# A nanobody against an SCP2 domain: the interface around a methionine

A methionine on a short, hydrophobic helix lay at the centre of this site, with leucines beside it and an arginine just beyond. The target was an SCP2 sterol-binding domain-containing protein from Pseudomonadota, and the binder was a nanobody of 120 residues. All structures and outcomes here were computed by prediction, and none was measured.

Target sequence: MSPRELLHQLPSVFNKVAAGPLRCTIQFIASESAYVTVADGTCTVCDGTAPDADLVVTLSDKYLVELLKGKLNPAIGLMLRKLKAEGNLDLGMSLTSLFDFSKL

Starting nanobody: QVQLQESGGGSVQAGGSLRLSCVASGSNFRLYFMDWYRQAPGKQRELVAGIFPDGLIIYGDFVKGRFTISRDNAKNTVYLQMDSLKPEDTAVYYCAALTLDRSGRTTDYWGHGTQVTVSS

Co-folded model of the target and the binder:
Amino acid sequence: MSPRELLHQLPSVFNKVAAGPLRCTIQFIASESAYVTVADGTCTVCDGTAPDADLVVTLSDKYLVELLKGKLNPAIGLMLRKLKAEGNLDLGMSLTSLFDFSKL
Amino acid sequence: QVQLQESGGGSVQAGGSLRLSCVASGSNFRLYFMDWYRQAPGKQRELVAGIFPDGLIIYGDFVKGRFTISRDNAKNTVYLQMDSLKPEDTAVYYCAALTLDRSGRTTDYWGHGTQVTVSS
Repeated sequence: MSPRELLHQLPSVFNKVAAGPLRCTIQFIASESAYVTVADGTCTVCDGTAPDADLVVTLSDKYLVELLKGKLNPAIGLMLRKLKAEGNLDLGMSLTSLFDFSKL
Repeated sequence: QVQLQESGGGSVQAGGSLRLSCVASGSNFRLYFMDWYRQAPGKQRELVAGIFPDGLIIYGDFVKGRFTISRDNAKNTVYLQMDSLKPEDTAVYYCAALTLDRSGRTTDYWGHGTQVTVSS
């Protein structure tokens, strides 16, 4: 399954209780780009580039698949330079609470 | 611009201890993601330990409780206490910083490295 196809499955593993009132947009940049919007207890995914992302994550397709399958912790990925991040890094550290990557 | 200077390397017998220090330039040290890497001849550079601004700590798998990372924000310094040293710990140890600018962009800085040699 491609990283883009995995990204589109994020709503199915979204933890709305953990998200609470959170409103954010997370841009993923790999060979194909997509962004995830969390708002009002819901999660949606769109292909392409978001107009105003709160966090931009750039990584290879390999590491994006690892991230989405729970094989790469976001904080560890940043420290190991397997991903680059720009924006609200606290949001990046929260990814594993917002999504249950063990179910992808 | 961040400059990193390691010190504390040297030669020690197996079972011994060393403490590495890394002094960082810059007024925002408390916000830096600081870590130690090592590289032995003919091997790829590998993470030894990292410490986040909020105090979260990660260690490389080979550390197995033998090393301890810490930071002193008043001195702009990160430390690596290395205990129970083994010959396979022989490497150049590098200090690294990951900084965050006002736009949220991360920038990577590396020190020149300090040699650690552990004799059997």

Residues are numbered sequentially along each chain, without an antibody numbering scheme. In the starting model, the target's methionine, M79, was surrounded by binder residues F33, D35, F52 and I58, while framework Y37 hydrogen-bonded to its backbone. The target's R81 formed salt bridges with binder D35 and D108, and CDR3 ran alongside target residues A85 to G87. Each variant was made from the best design so far, the incumbent, and compared with it.

## CDR3 and the rim of the site

The A97V, L98H variant was predicted to engage the target far more strongly than the starting design did, and it became the incumbent. Both CDR3 positions made little contact afterwards. A97 had grazed the target's R81, whereas V97 had no steady partner, and H98 only brushed L78, A85 and L89 where leucine had packed against L78.

Elsewhere, binder Y32 gained packing on the target's L89 and a hydrogen bond to D90, and binder F33 reached R81. Binder R105 lost its salt bridge to E86, and D108 its packing on R81. The benefit may have come indirectly, through CDR1, but neither edit could be credited alone.

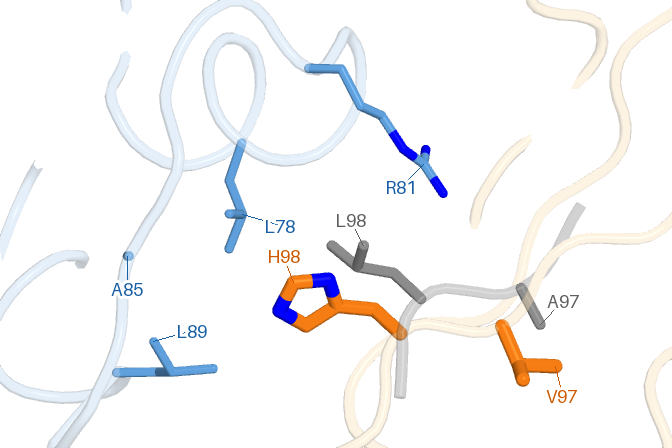
L98H and A97V near target L78, R81, A85 and L89, with old side chains in gray, new ones in orange and target residues in blue. These views use one predicted model apiece and draw its polar contacts as dashes; the discussion ignores those that don't recur across predictions.

Computed for A96D with T106A: much weaker binding to the target. No reliable binding pose emerged. T106 had hydrogen-bonded to the backbone of the target's A85 and rested against E86, and alanine lacks its hydroxyl. Aspartate also put a charge at position 96, which barely reached R81 and usually faces into a nanobody's fold. Either edit could have been responsible.

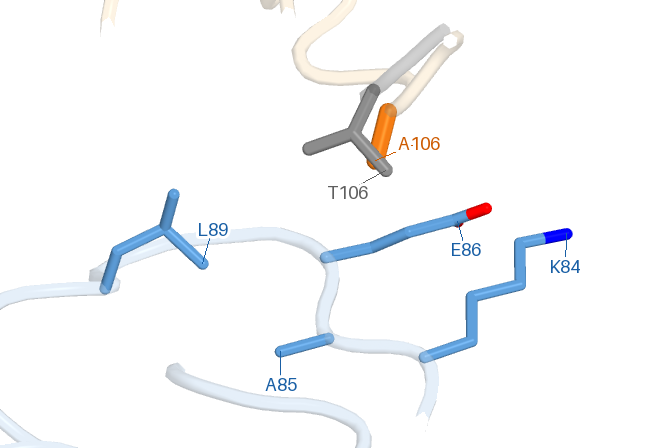
T106A laid onto the incumbent's pose, beside target K84, A85, E86 and L89.

With I58L and L100F, the complex was expected to form far less readily. The model could not place this binder with confidence. I58 in CDR2 had covered the target's A75, I76 and M79, and L100 in CDR3 had lain against L89. Both replacements were hydrophobic, so shape was the likelier problem: leucine branches differently from isoleucine, and phenylalanine needs more room than leucine.

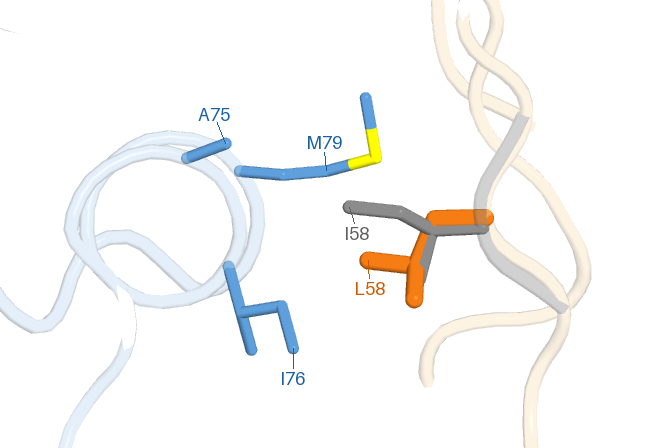
I58L laid onto the incumbent's pose, beside target A75, I76 and M79.

Consider Y32K, D35F and D108G. Relative to the incumbent, predicted affinity was greatly lowered, and the pose became uncertain. These edits removed both aspartates that had paired with the target's R81, along with the tyrosine that had met L89 and D90. Lysine could in principle pair with D90, but it offers no flat ring for a leucine to lie against.

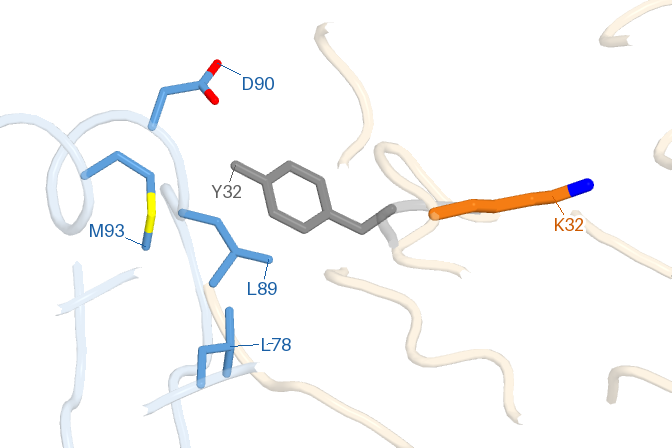
Y32K laid onto the incumbent's pose, near target L78, L89, D90 and M93.

The G104D, R105D variant was modelled as engaging the target much less strongly than the incumbent did, with no dependable pose. G104 had made a backbone-to-backbone hydrogen bond with the target's G87, while R105 had only skimmed E86. Two new carboxylates beside that glutamate may have been repelled, and losing glycine may have restricted the loop.

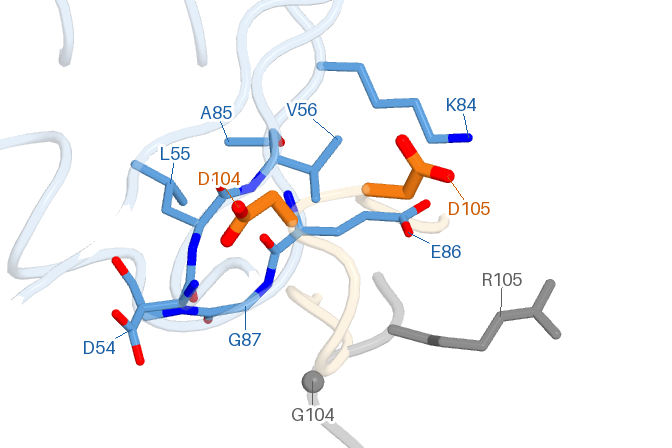
G104D and R105D laid onto the incumbent's pose, near target D54 to V56 and K84 to N88.

Computed for H98L with L100V: tighter binding to the target. This variant became the incumbent. The restored leucine at 98 packed on the target's L78 again, a more natural match for a nonpolar surface than the glancing histidine. V100 reached L89 only lightly, but binder T106 now packed there. The two edits were not separated, although the return of leucine suggested that A97V had been the useful part of the first variant.

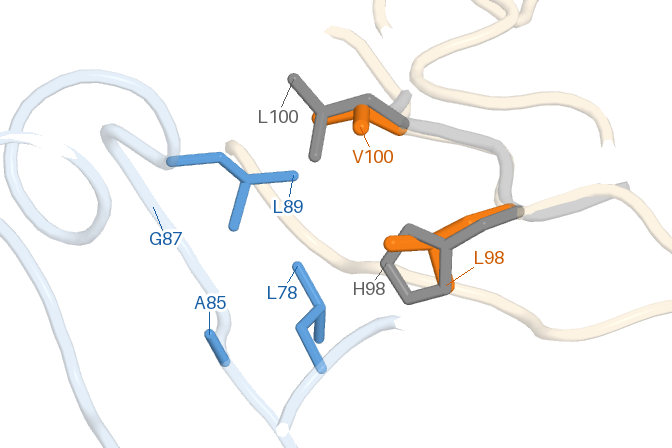
H98L and L100V beside target L78, A85, G87 and L89.

## CDR2 and the helix around M79

With F33L and F52Y, the complex was predicted to form far less readily, and no convincing pose was found. In the incumbent, F33 in CDR1 had spanned the target's L78, M79 and R81, and F52 in CDR2 had sat on A75 and M79. The edits shrank one side chain and added a hydroxyl to the other, both close to the methionine. With no new contacts to inspect, the cause remained open.

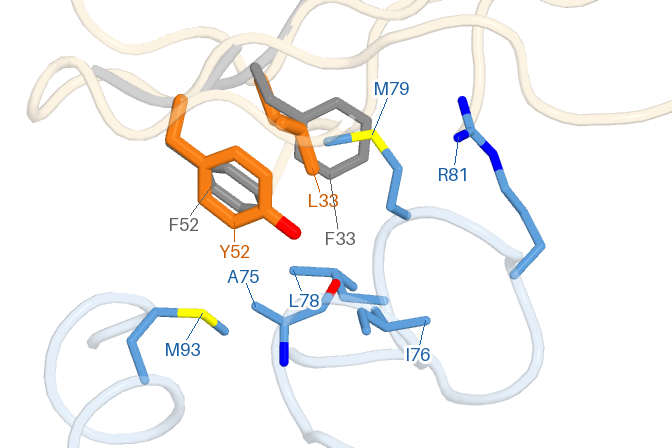
F52Y and F33L laid onto the incumbent's pose, near target A75, L78, M79 and R81.

Consider F52I, A96G and R105I. The binder's computed affinity fell far below the incumbent's, and its pose shifted. I52 kept contact with the target's M79 but lost A75, while positions 96 and 105 lost their faint contacts with R81 and E86. Binder L56 and T106 picked up packing on I76 and L78, but Y32 let go of L89 and D90, and F33 of R81. One reading was that the ring at 52 had helped to orient the whole binder.

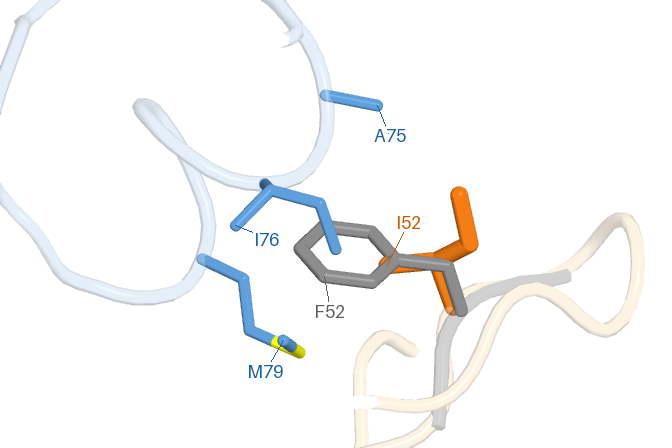
F52I beside target A75, I76 and M79, with the old binder laid onto the new pose.

The L56F, I58V, L98P variant was predicted to engage the target far less strongly than the incumbent did. Its placement was unreliable. Phenylalanine added bulk where L56 had scarcely reached the target's A75, and valine shortened the side chain covering A75 and I76. Proline replaced the leucine on L78 and, lacking a backbone NH, may also have distorted the base of CDR3.

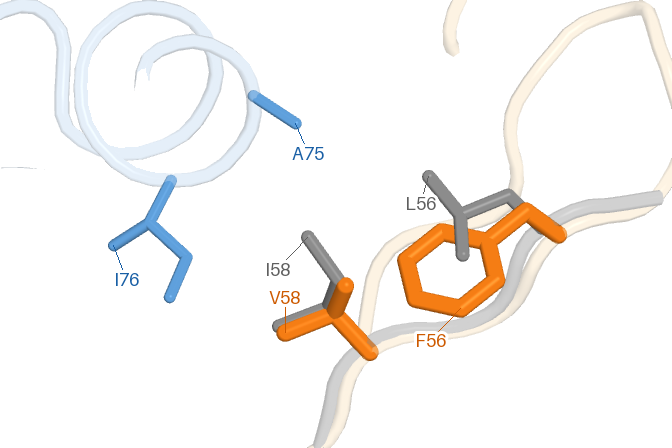
I58V and L56F laid onto the incumbent's pose, beside target A75 and I76.

Computed for F33L, F52Y and P53S: tighter binding to the target. All three edits were carried forward in the new incumbent. Y52 kept phenylalanine's contacts with the target's A75 and M79, extended to L78 and M93, and hydrogen-bonded to the backbone of A75 and M79. Tyrosine thus suited a nonpolar patch with accessible backbone. L33 packed only on M79, while binder Y32 gained contact with L78. Binder D35 lost packing on M79, and W110 on R81.

The same F33L and F52Y had fared badly on the same incumbent, so P53S made the difference. Neither proline nor serine touched the target steadily, and contacts therefore did not explain it. Removing proline may have freed the CDR2 backbone to seat the tyrosine.

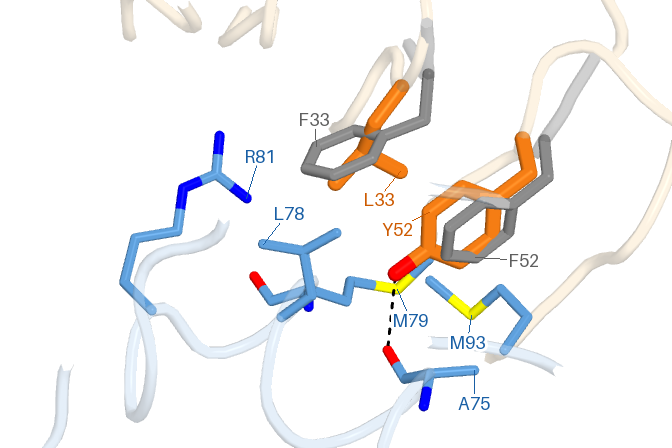
F52Y and F33L beside target A75, L78, M79, R81 and M93.

With Y52H and L98Y, the complex was expected to form much less readily, and the model settled on no trustworthy pose. Histidine can hydrogen-bond, but it is shorter and more polar than tyrosine and probably could not reproduce its fit against the target's A75, L78, M79 and M93. Tyrosine at 98 may also have crowded L78, where leucine had fitted.

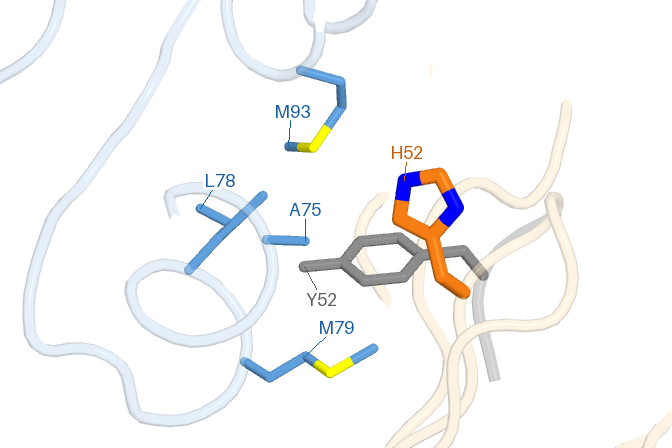
Y52H beside target A75, L78, M79 and M93.

## The polar contacts of CDR1 and CDR3

Consider Y32S with D35P. Predicted affinity was sharply lowered relative to the incumbent, with no well-defined pose. Serine kept a hydroxyl but lost the ring that had lain on the target's L78 and L89 and carried the hydrogen bond out to D90. Proline removed a salt bridge to R81 and may have disturbed the binder's strand.

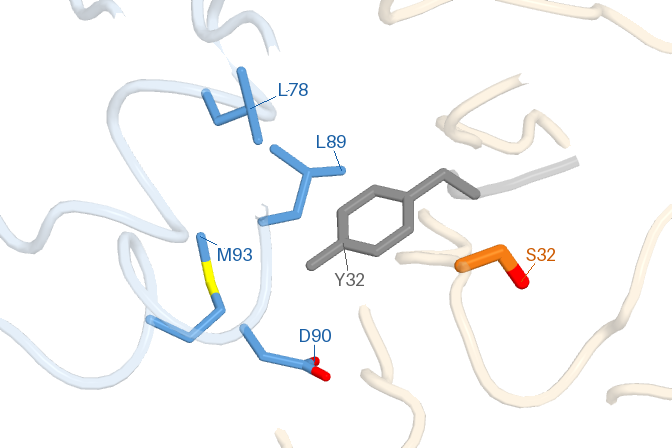
Y32S beside target L78, L89, D90 and M93.

The G104S, D108E variant was modelled as engaging the target less strongly than the incumbent did. S104 kept the backbone hydrogen bond to the target's G87, E108 kept the salt bridge to R81, and each added packing on its partner. However, binder V100 lost the contact it made with L89 in the incumbent. The larger side chains may have nudged CDR3 out of place, although the contacts explained the loss only in part.

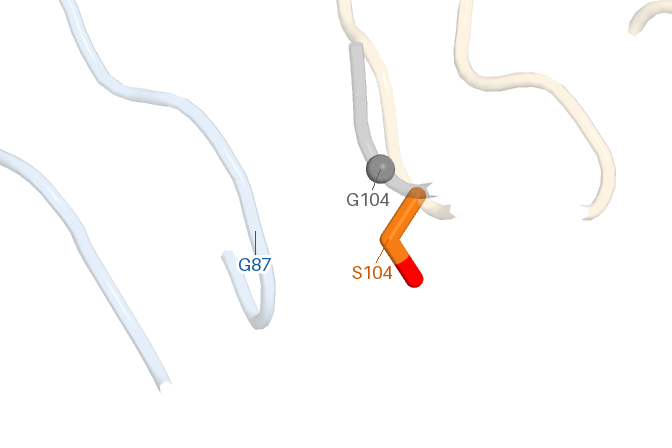
G104S beside target G87.

Computed for V97Q with T106N: far weaker binding to the target. The pose could not be assigned confidently. T106 had combined a hydrogen bond to the backbone of the target's A85 with packing on E86 and L89. Asparagine can hydrogen-bond but lacks threonine's methyl group. V97 had hardly touched R81, so any harm from glutamine more likely acted through the binder's own structure.

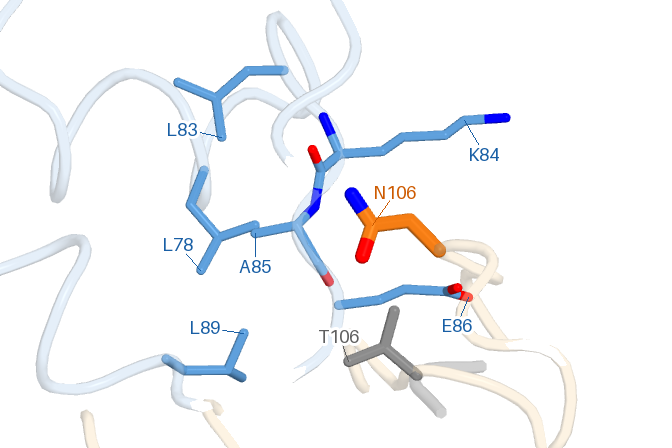
T106N laid onto the incumbent's pose, near target L78, A85, E86 and L89.

## The hydrophobic patch from A75 to L89

With G50F, Y52D and D108S, the complex was predicted to form far less readily, and no credible pose remained. G50 had lain just within reach of the target's M79, perhaps leaving little room for a ring. Aspartate at 52 replaced an aromatic with a charge on a nonpolar surface, and serine at 108 could not form the salt bridge to R81.

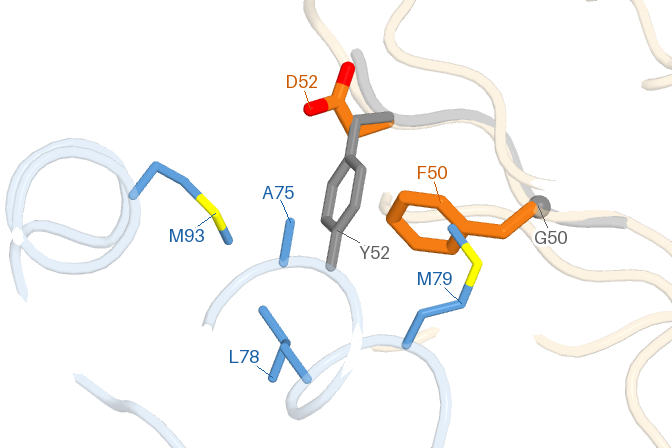
Y52D and G50F laid onto the incumbent's pose, near target A75, L78, M79 and M93.

Consider D35Q, L56Y and I58Y. Modelled affinity dropped far below the incumbent's, and the binder moved on the target. None of the new side chains made steady contact, so the salt bridge from 35 to the target's R81 was gone, as was the packing of 58 on A75, I76 and M79. Binder Y52 also lost L78 and its hydrogen bond to M79. Lost charge, added bulk or both may have displaced the binder.

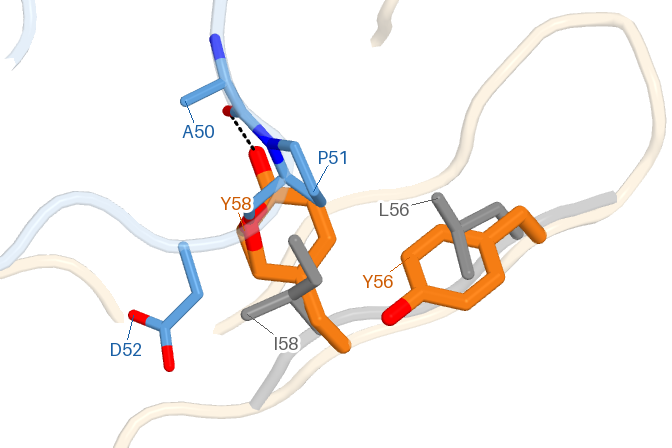
I58Y and L56Y with target A50, P51 and D52, the old binder laid onto the new pose.

The Y32T, I51D, V100I variant was predicted to engage the target much less strongly than the incumbent did, and its pose was uncertain. Threonine was probably too short to replace Y32 against the target's L78, L89 and D90. I51 had barely met M79, but a charge at this usually inward-facing position may have unsettled CDR2. Isoleucine at 100 was a milder change, since the similar leucine had also packed on L89.

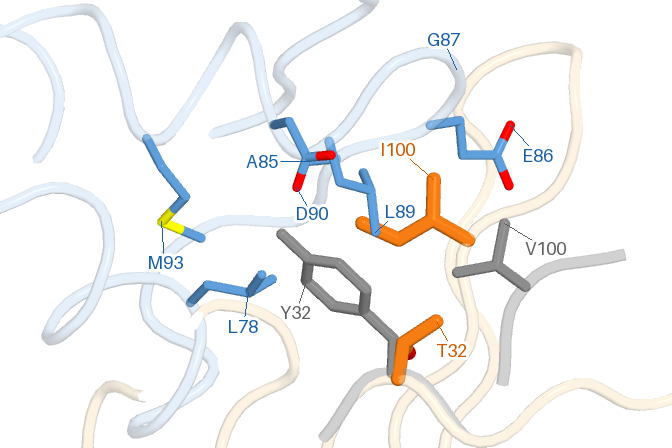
Y32T and V100I laid onto the incumbent's pose, near target L78, G87, L89 and D90.

## What the target asked of a binder

The best design overall carried F33L, F52Y, P53S, A97V and L100V. It was predicted to bind far better than the start, with a confidently modelled interface.

Final nanobody: QVQLQESGGGSVQAGGSLRLSCVASGSNFRLYLMDWYRQAPGKQRELVAGIYSDGLIIYGDFVKGRFTISRDNAKNTVYLQMDSLKPEDTAVYYCAVLTVDRSGRTTDYWGHGTQVTVSS

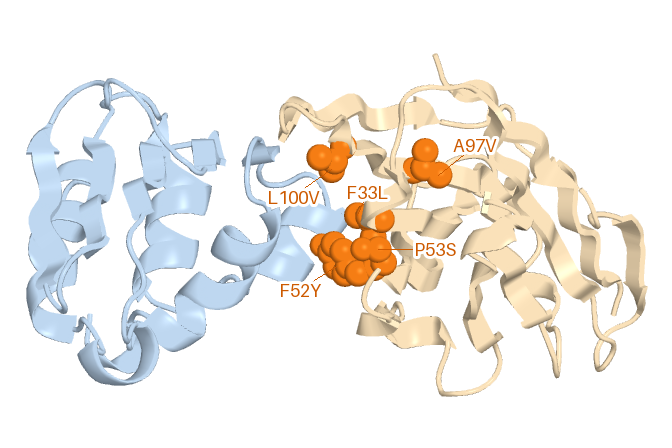
The final complex, with the target in pale blue, the binder in pale orange and side chains that differ from the start as orange spheres.

The predictions favored a close-fitting hydrophobic cover for the target's helix. Binder L33, L47 and I58 packed around M79, L98 met L78, and Y37 hydrogen-bonded to the backbone of M79. Tyrosines at 32 and 52 combined packing with hydrogen bonding, the first to D90 and the second to the helix backbone. Valine at 97 and serine at 53 seemed to help indirectly, and the L33 and Y52 pair was favored only with that serine.

At the rim, the predictions favored aspartates at 35 and 108 for the target's R81, valine at 100 for L89, and glycine at 104 and threonine at 106 for the backbone of G87 and A85. They disfavored variants that removed the ring at 32, the aromatic at 52 or an acid facing R81, reshaped I58, put proline at 35 or 98, or added negative charge near E86 or within the fold. Because edits came in groups, these cautions applied more firmly to the combinations than to any single residue.